Interviewer: The target is a cupin domain-containing protein from Streptomyces, possibly just one domain of it, and the binder is a nanobody.

The target sequence is: MTITQTDTTRAGFTVVTPEDLEREYPAVPLYEGITAYPVAWTDPVNGERLPREAFVRFEPGAGYPEQDVHADSSETVLVLLGLLEDENGSYTPGTRIEGARGSFHTPRSSTGCLLYVTFPDR

The starting nanobody is: EVQLVESGGGLVQAGGFLRLSCELRGSGFIWHFIAWFRQAPGKEREFVAGMRASAEYAEFVKGRFTISRDNAKSTVYLQMSSLKPEDTAIYFCARPGTLEPSTRAEDYAYWGRGTQVTVSS

The predicted pose of the binder on its target:
Amino acid sequence: MTITQTDTTRAGFTVVTPEDLEREYPAVPLYEGITAYPVAWTDPVNGERLPREAFVRFEPGAGYPEQDVHADSSETVLVLLGLLEDENGSYTPGTRIEGARGSFHTPRSSTGCLLYVTFPDR
Amino acid sequence: EVQLVESGGGLVQAGGFLRLSCELRGSGFIWHFIAWFRQAPGKEREFVAGMRASAEYAEFVKGRFTISRDNAKSTVYLQMSSLKPEDTAIYFCARPGTLEPSTRAEDYAYWGRGTQVTVSS
């Protein structure tokens, strides 16, 4: 674990609250009401990087308008705040969900939620 | 390899409609802003429309074109209606070199081969 100190933090920690995500990380809107905040990236392939890890925020009532098919990579989701819902159930904070490559679901959130998503195959 | 494959161009009468398709081959479709540009003979490429979460349109579109996407097919569509002879151009699908959206052609790193749209009076 690497601890980094900045002029404003003094202790070598950088702390980001959910309210500060847009200030600390670039926002990447994926769908209406669903925004990703990439925090880790793949190594470049042909000069291209893709997010390997990101926070994902759903506004209350937001959902994917179509099935989310994990064709490119498996993904791992940790629910941090709020409720994540799909055809298979409802997931509260602390729940870890792994979607294998080729799996699919239609995620939504009635309450709004914050997720931490990783792409282990990248 | 990142590839953009356009289809759907052709000859159409003024007032008609046409649907262009752009398939993104490669990884990470949902992360990328995908745009259509057009180029008439002797002119510069100009932004037409682009999309990721929401759509952006050039002012000359005036509600005549609608962009949409189908993430399962990694495809972006441009539905063109009320076509005019001045819409005649090669239409290119393009993707920026970063995740930042742009309406400027110089910010785009990946380009399709283009599809000809010809609107006759």

Numbering runs sequentially along each chain, without an antibody scheme. How does the starting design sit?

Designer: The structures are models, and every statement about binding is a prediction drawn from them, not a measurement. In CDR1, Trp31 lies against the target's Val28, Leu30, Ala36, Pro51 and Phe119. From CDR2, Arg52 and Ala53 cover the target strand from Val28 to Tyr31, and framework Asn71 hydrogen-bonds to target Tyr31 and Glu66. In CDR3, Leu99 touches target Trp41, while Arg95 and Tyr110 engage target Glu48.

Interviewer: What does A53W, in CDR2, do?

Designer: Computed binding goes down sharply. Ala53 fits against target Pro29, Leu30 and Tyr31, whereas the tryptophan variant has no reliable docked arrangement. I infer that a methyl group fits there and an indole is too bulky.

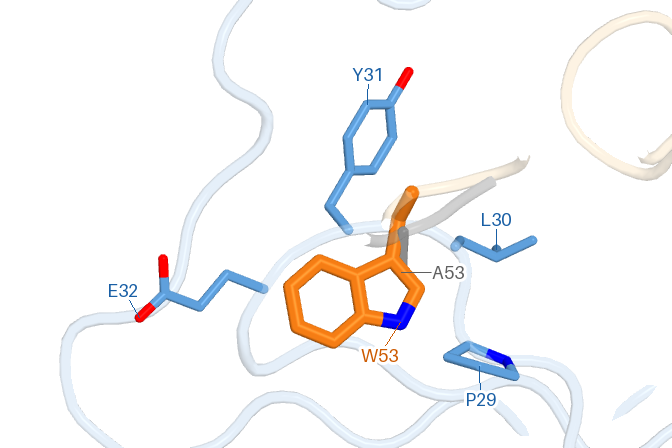
A53W beside target Pro29, Leu30, Tyr31 and Glu32, with the old side chain gray, the new one orange and target residues blue. Here and below, any dashes link polar atoms that lie close in one sampled model; a bond that most other predictions lack is treated as absent in the text.

Interviewer: And F29N in CDR1 together with R52N in CDR2?

Designer: The pair is predicted to be very damaging. Phe29 has no consistent target contact, but Arg52 lies along target Val28 and Pro29 and hydrogen-bonds to the Pro29 backbone. The variant cannot be placed with confidence. Asparagine may be too short to replace arginine, though losing Phe29 could also unsettle CDR1.

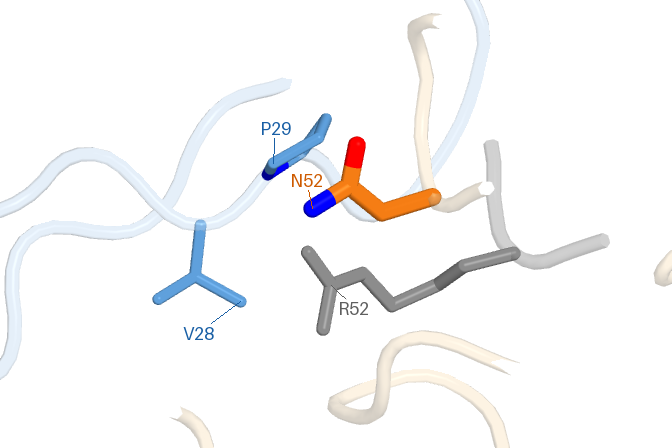
R52N with target Val28 and Pro29.

Interviewer: How does H32V fare in CDR1?

Designer: It is expected to hurt badly. His32 only grazes target Glu48 and Leu50, yet with valine the model finds no convincing complex. Such light contacts don't explain the drop; perhaps a short, branched side chain supports the loop poorly.

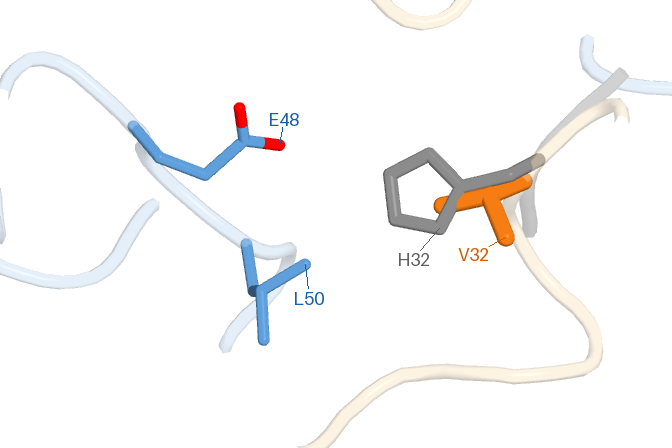
H32V with target Glu48 and Leu50.

Interviewer: What about G28R in CDR1 with L99V in CDR3?

Designer: Computed binding falls a long way. In the parent sequence, the Gly28 backbone hydrogen-bonds to target Asp72 and Leu99 rests against target Trp41. The variant's placement is uncertain. Arginine might crowd a spot that suits glycine, or valine might fall short of Trp41, and the two effects can't be separated.

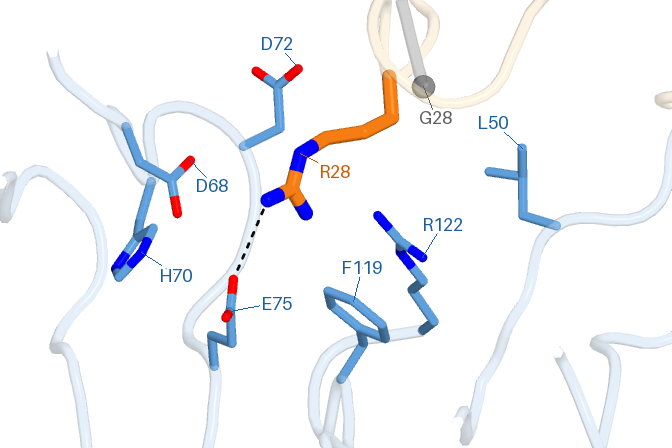
G28R with target Leu50, Asp68, His70, Asp72, Glu75, Phe119 and Arg122.

Interviewer: What happens with A53R?

Designer: That is predicted to be highly damaging. Alanine's fit against target Pro29, Leu30 and Tyr31 gives way to a complex the model can't settle on. Arginine and tryptophan differ in chemistry but are both large, which suggests that space is the limit.

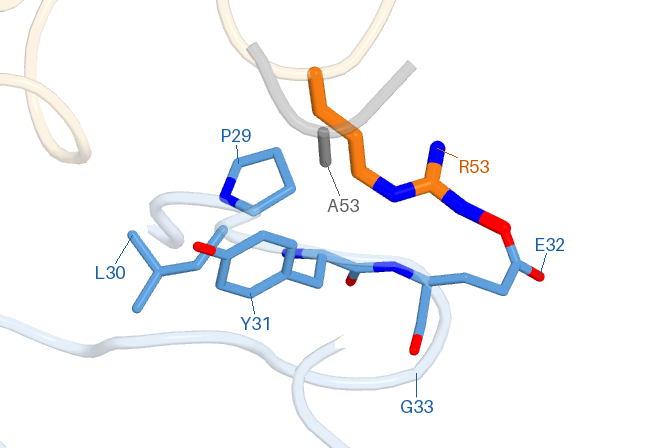
A53R with target Pro29, Leu30, Tyr31, Glu32 and Gly33.

Interviewer: And F29L with I30K, both in CDR1?

Designer: Computed binding goes up, and this variant becomes the parent sequence. Ile30 only brushes target Leu30 and Tyr31. Lys30 lies against both, as well as Tyr64 and Asp68, hydrogen-bonds to Tyr64 and forms salt bridges with Asp68 and Glu75. Lysine suits such a site, with a hydrocarbon stem for the rings and a positive tip for the acids. Leu29, like phenylalanine, makes no lasting target contact, so lysine is the likelier cause, though it isn't tested alone.

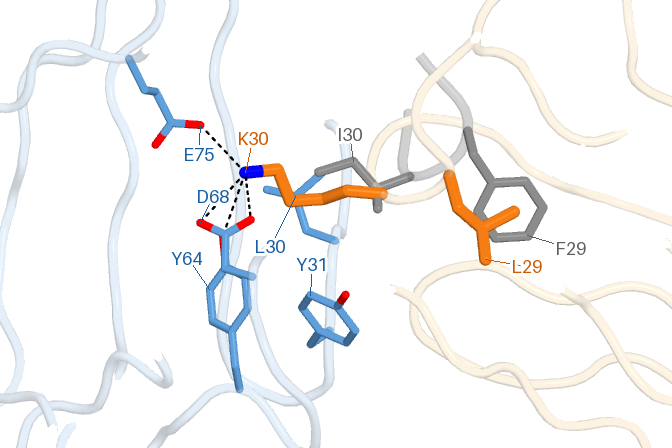
I30K and F29L with target Leu30, Tyr31, Tyr64, Asp68 and Glu75.

Interviewer: What does H32Y do?

Designer: It is expected to help, so it is carried forward. Where histidine skims target Glu48 and Leu50, tyrosine settles against Leu50. Its larger ring plausibly covers the leucine better than histidine or valine can. The gain comes even though the binder's Lys30 loses its salt bridge to target Glu75.

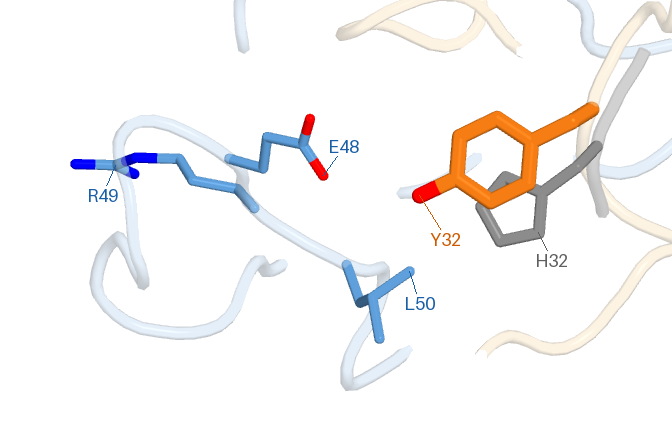
H32Y with target Glu48, Arg49 and Leu50.

Interviewer: And Y32P at the same position?

Designer: Computed binding drops steeply. Tyr32's contact with target Leu50 is replaced by no dependable binding mode at all. Proline removes the aromatic ring and restricts the backbone, and either change could disturb neighboring Trp31 in the binder.

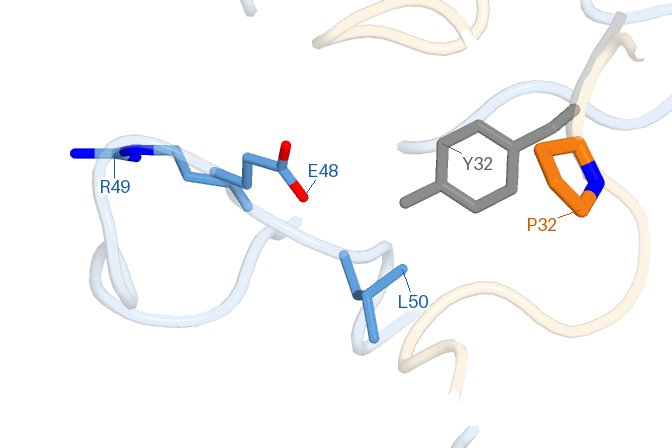
Y32P, laid onto the earlier design's pose, with target Glu48, Arg49 and Leu50.

Interviewer: How about E100P, in CDR3?

Designer: The substitution is expected to hurt a great deal. Glu100 has no persistent contact with the target, yet the proline variant doesn't dock convincingly. The contacts offer no explanation, although proline could distort the loop that presents Leu99.

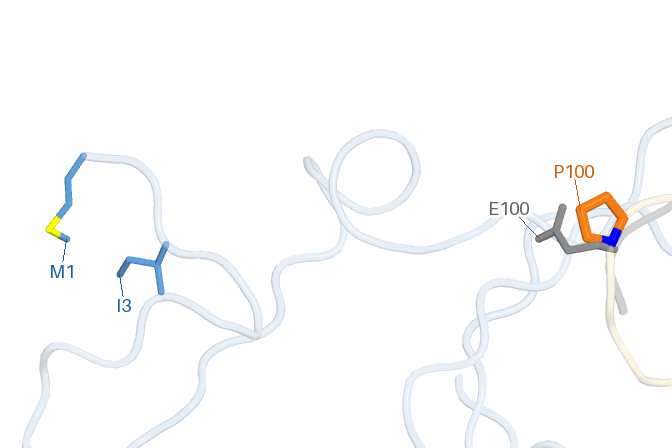
E100P with target Met1 and Ile3.

Interviewer: What comes of A53N with R95D, in CDR2 and CDR3?

Designer: Together they are predicted to be severely damaging. The parent sequence has Ala53 against target Pro29 to Tyr31 and Arg95 in a salt bridge with target Glu48; the variant has no trustworthy placement. Asparagine may crowd the first site, and aspartate would bring a negative charge toward Glu48. Either could be responsible.

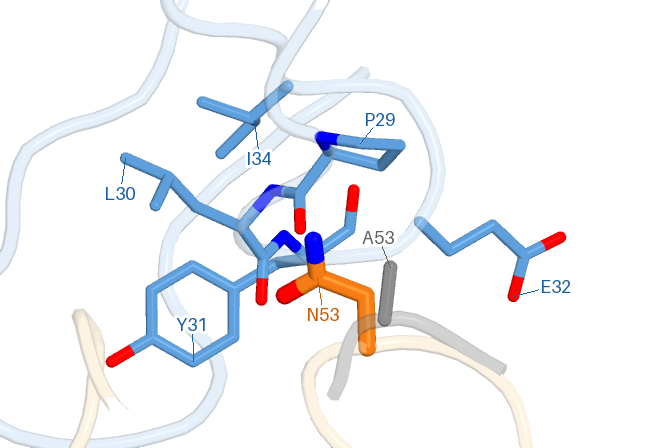
A53N, laid onto the earlier design's pose, with target Pro29, Leu30, Tyr31, Glu32 and Ile34.

Interviewer: And L29I in CDR1 with G97R in CDR3?

Designer: This pair is predicted to be advantageous, and both substitutions enter the parent sequence. Gly97 hardly reaches target Glu48. Arg97 stretches along Gly47 and Glu48, forms a salt bridge with Glu48 and hydrogen-bonds to the Asn46 backbone. A long, positive side chain suits that acidic target loop. The binder's Ile29, like leucine, has no regular target contact, and its Lys30 loses touch with target Leu30. Arginine probably drives the gain, but no variant isolates it.

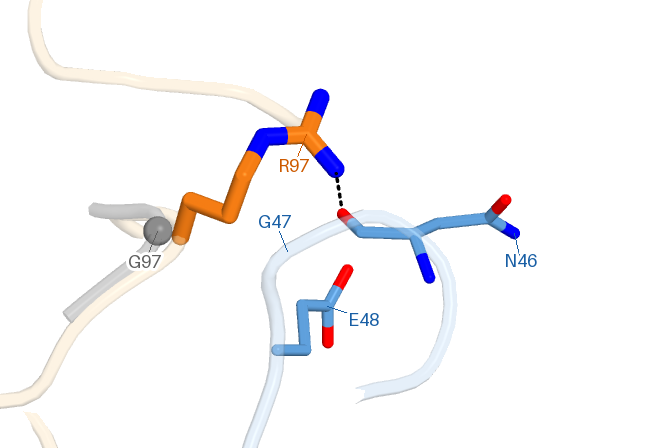
G97R with target Asn46, Gly47 and Glu48.

Interviewer: What about Y32R in CDR1 with Y110F in CDR3?

Designer: Computed binding goes down a lot. Arg32 gives up tyrosine's contact with target Leu50 for a salt bridge to Glu48, but it also sits near the target's positive Arg122. Phe110 still touches Glu48 but lacks the hydroxyl that hydrogen-bonds to it.

CDR1 contacts shift too. Lys30 regains target Glu75 but loses its Tyr31 contact and Tyr64 hydrogen bond, and Trp31 trades target Val28 for Ala54. Whichever substitution is to blame, the added salt bridges don't appear to cover the losses.

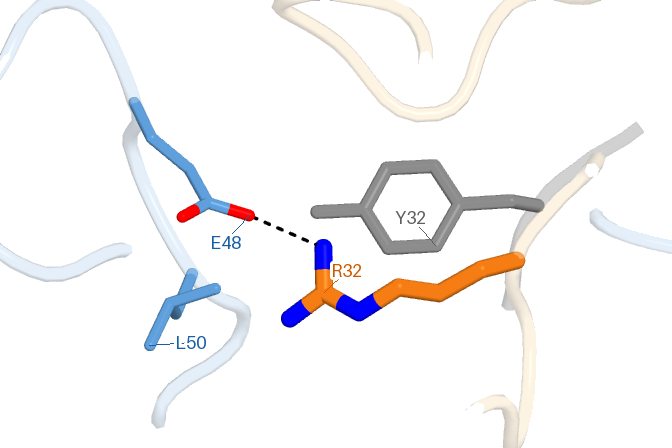
Y32R with target Glu48 and Leu50.

Interviewer: And A53G in CDR2 with L99F in CDR3?

Designer: They are expected to hurt considerably, and the model gives no firm position for the variant. Glycine removes the methyl that meets target Pro29, Leu30 and Tyr31. Leu99 by now nestles among target Val28, Trp41 and Pro51, where phenylalanine may be too big. I can't say which matters more.

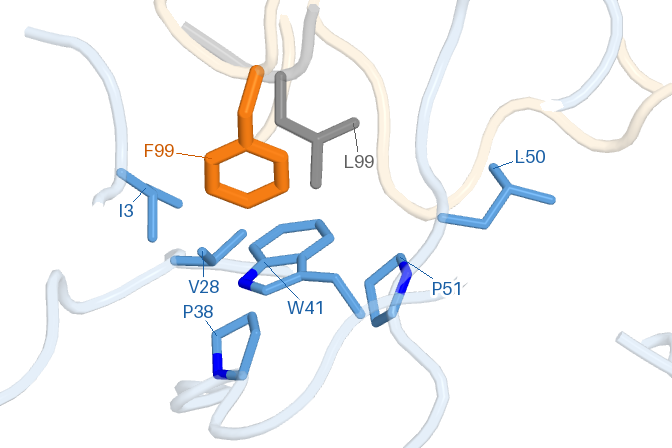
L99F with target Ile3, Val28, Pro38, Trp41, Leu50 and Pro51.

Interviewer: What does R95A do alone?

Designer: It is predicted to be strongly damaging. Arg95's salt bridge to target Glu48 disappears, and alanine makes no stable contact in its place. The binder's Arg97 also loses its hold on target Asn46 and Gly47, and Lys30 leaves target Tyr31, while Ser27 picks up target Asp72. I infer that Arg95 both pairs with the acid and helps position the surrounding interface.

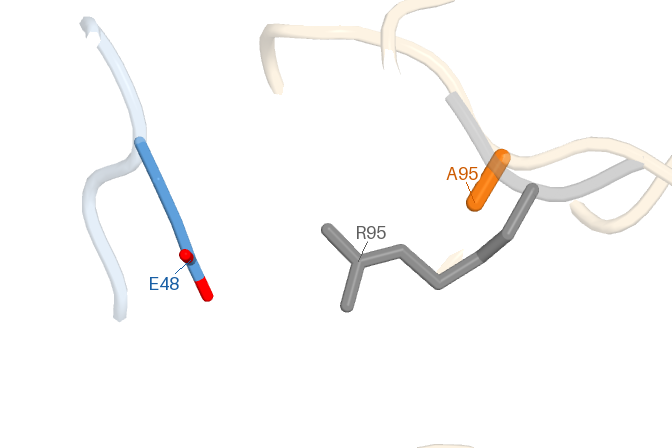
R95A with target Glu48.

Interviewer: And K30R in CDR1 with R97P in CDR3?

Designer: Computed binding goes down, though less steeply, so the parent sequence stays. Arg30 keeps the salt bridge to target Asp68 and adds Glu75 and Leu30, but loses lysine's contacts with Tyr31 and Tyr64. Pro97 still touches target Glu48, without the salt bridge, the Gly47 contact or the Asn46 hydrogen bond. Framework Ala72 also leaves target Glu66. Both substitutions give something up, so neither can take all the blame.

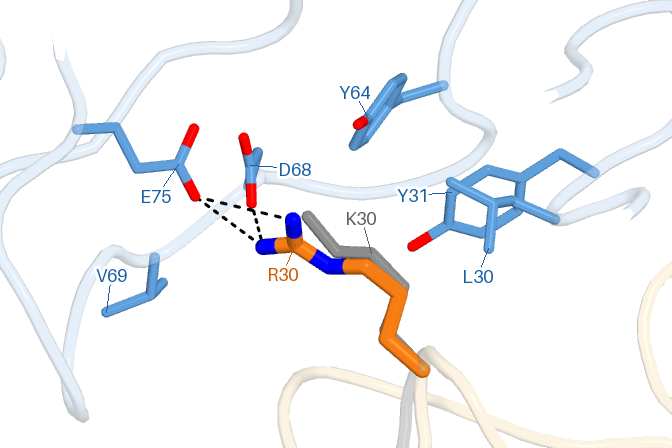
K30R with target Leu30, Tyr31, Tyr64, Asp68, Val69 and Glu75.

Interviewer: Which design comes out best overall?

Designer: The one carrying F29I, I30K, H32Y and G97R. Its computed binding is far above the starting design's, and its interface is modelled with confidence.

Its sequence is: EVQLVESGGGLVQAGGFLRLSCELRGSGIKWYFIAWFRQAPGKEREFVAGMRASAEYAEFVKGRFTISRDNAKSTVYLQMSSLKPEDTAIYFCARPRTLEPSTRAEDYAYWGRGTQVTVSS

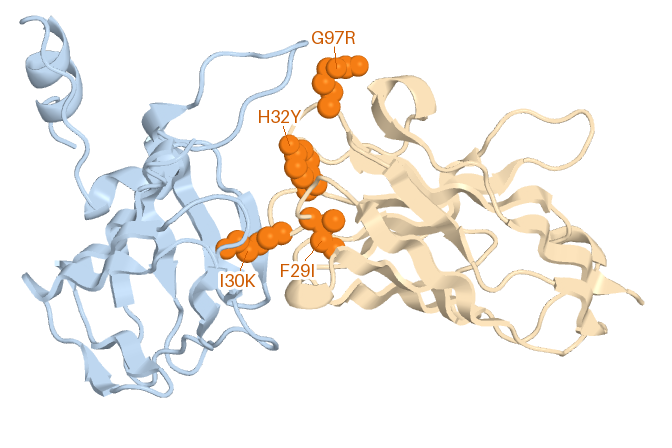
The whole final complex, with the target pale blue, the binder pale orange and side chains that differ from the start as orange spheres.

Interviewer: So what does this target want from a binder?

Designer: The predictions favor a nonpolar center with positive side chains on either side. In the center, Trp31 covers the target's hydrophobic patch, Tyr32 meets Leu50, and Leu99 sits by Trp41. Arg52, a small Ala53 and Asn71 follow the target strand from Val28 to Tyr31. On one side, Lys30 reaches target Tyr64 and Asp68. On the other, Arg95, Arg97 and the Tyr110 hydroxyl converge on target Glu48. Trp31 and Asn71 are never varied, so their case rests on contacts alone.

The predictions argue against bulk at binder position 53, valine or proline at 32, proline at 100, and removing Arg95. They also caution against adding charge just to gain a salt bridge, since the variants that do so while losing aromatic contacts and hydrogen bonds are expected to bind less well.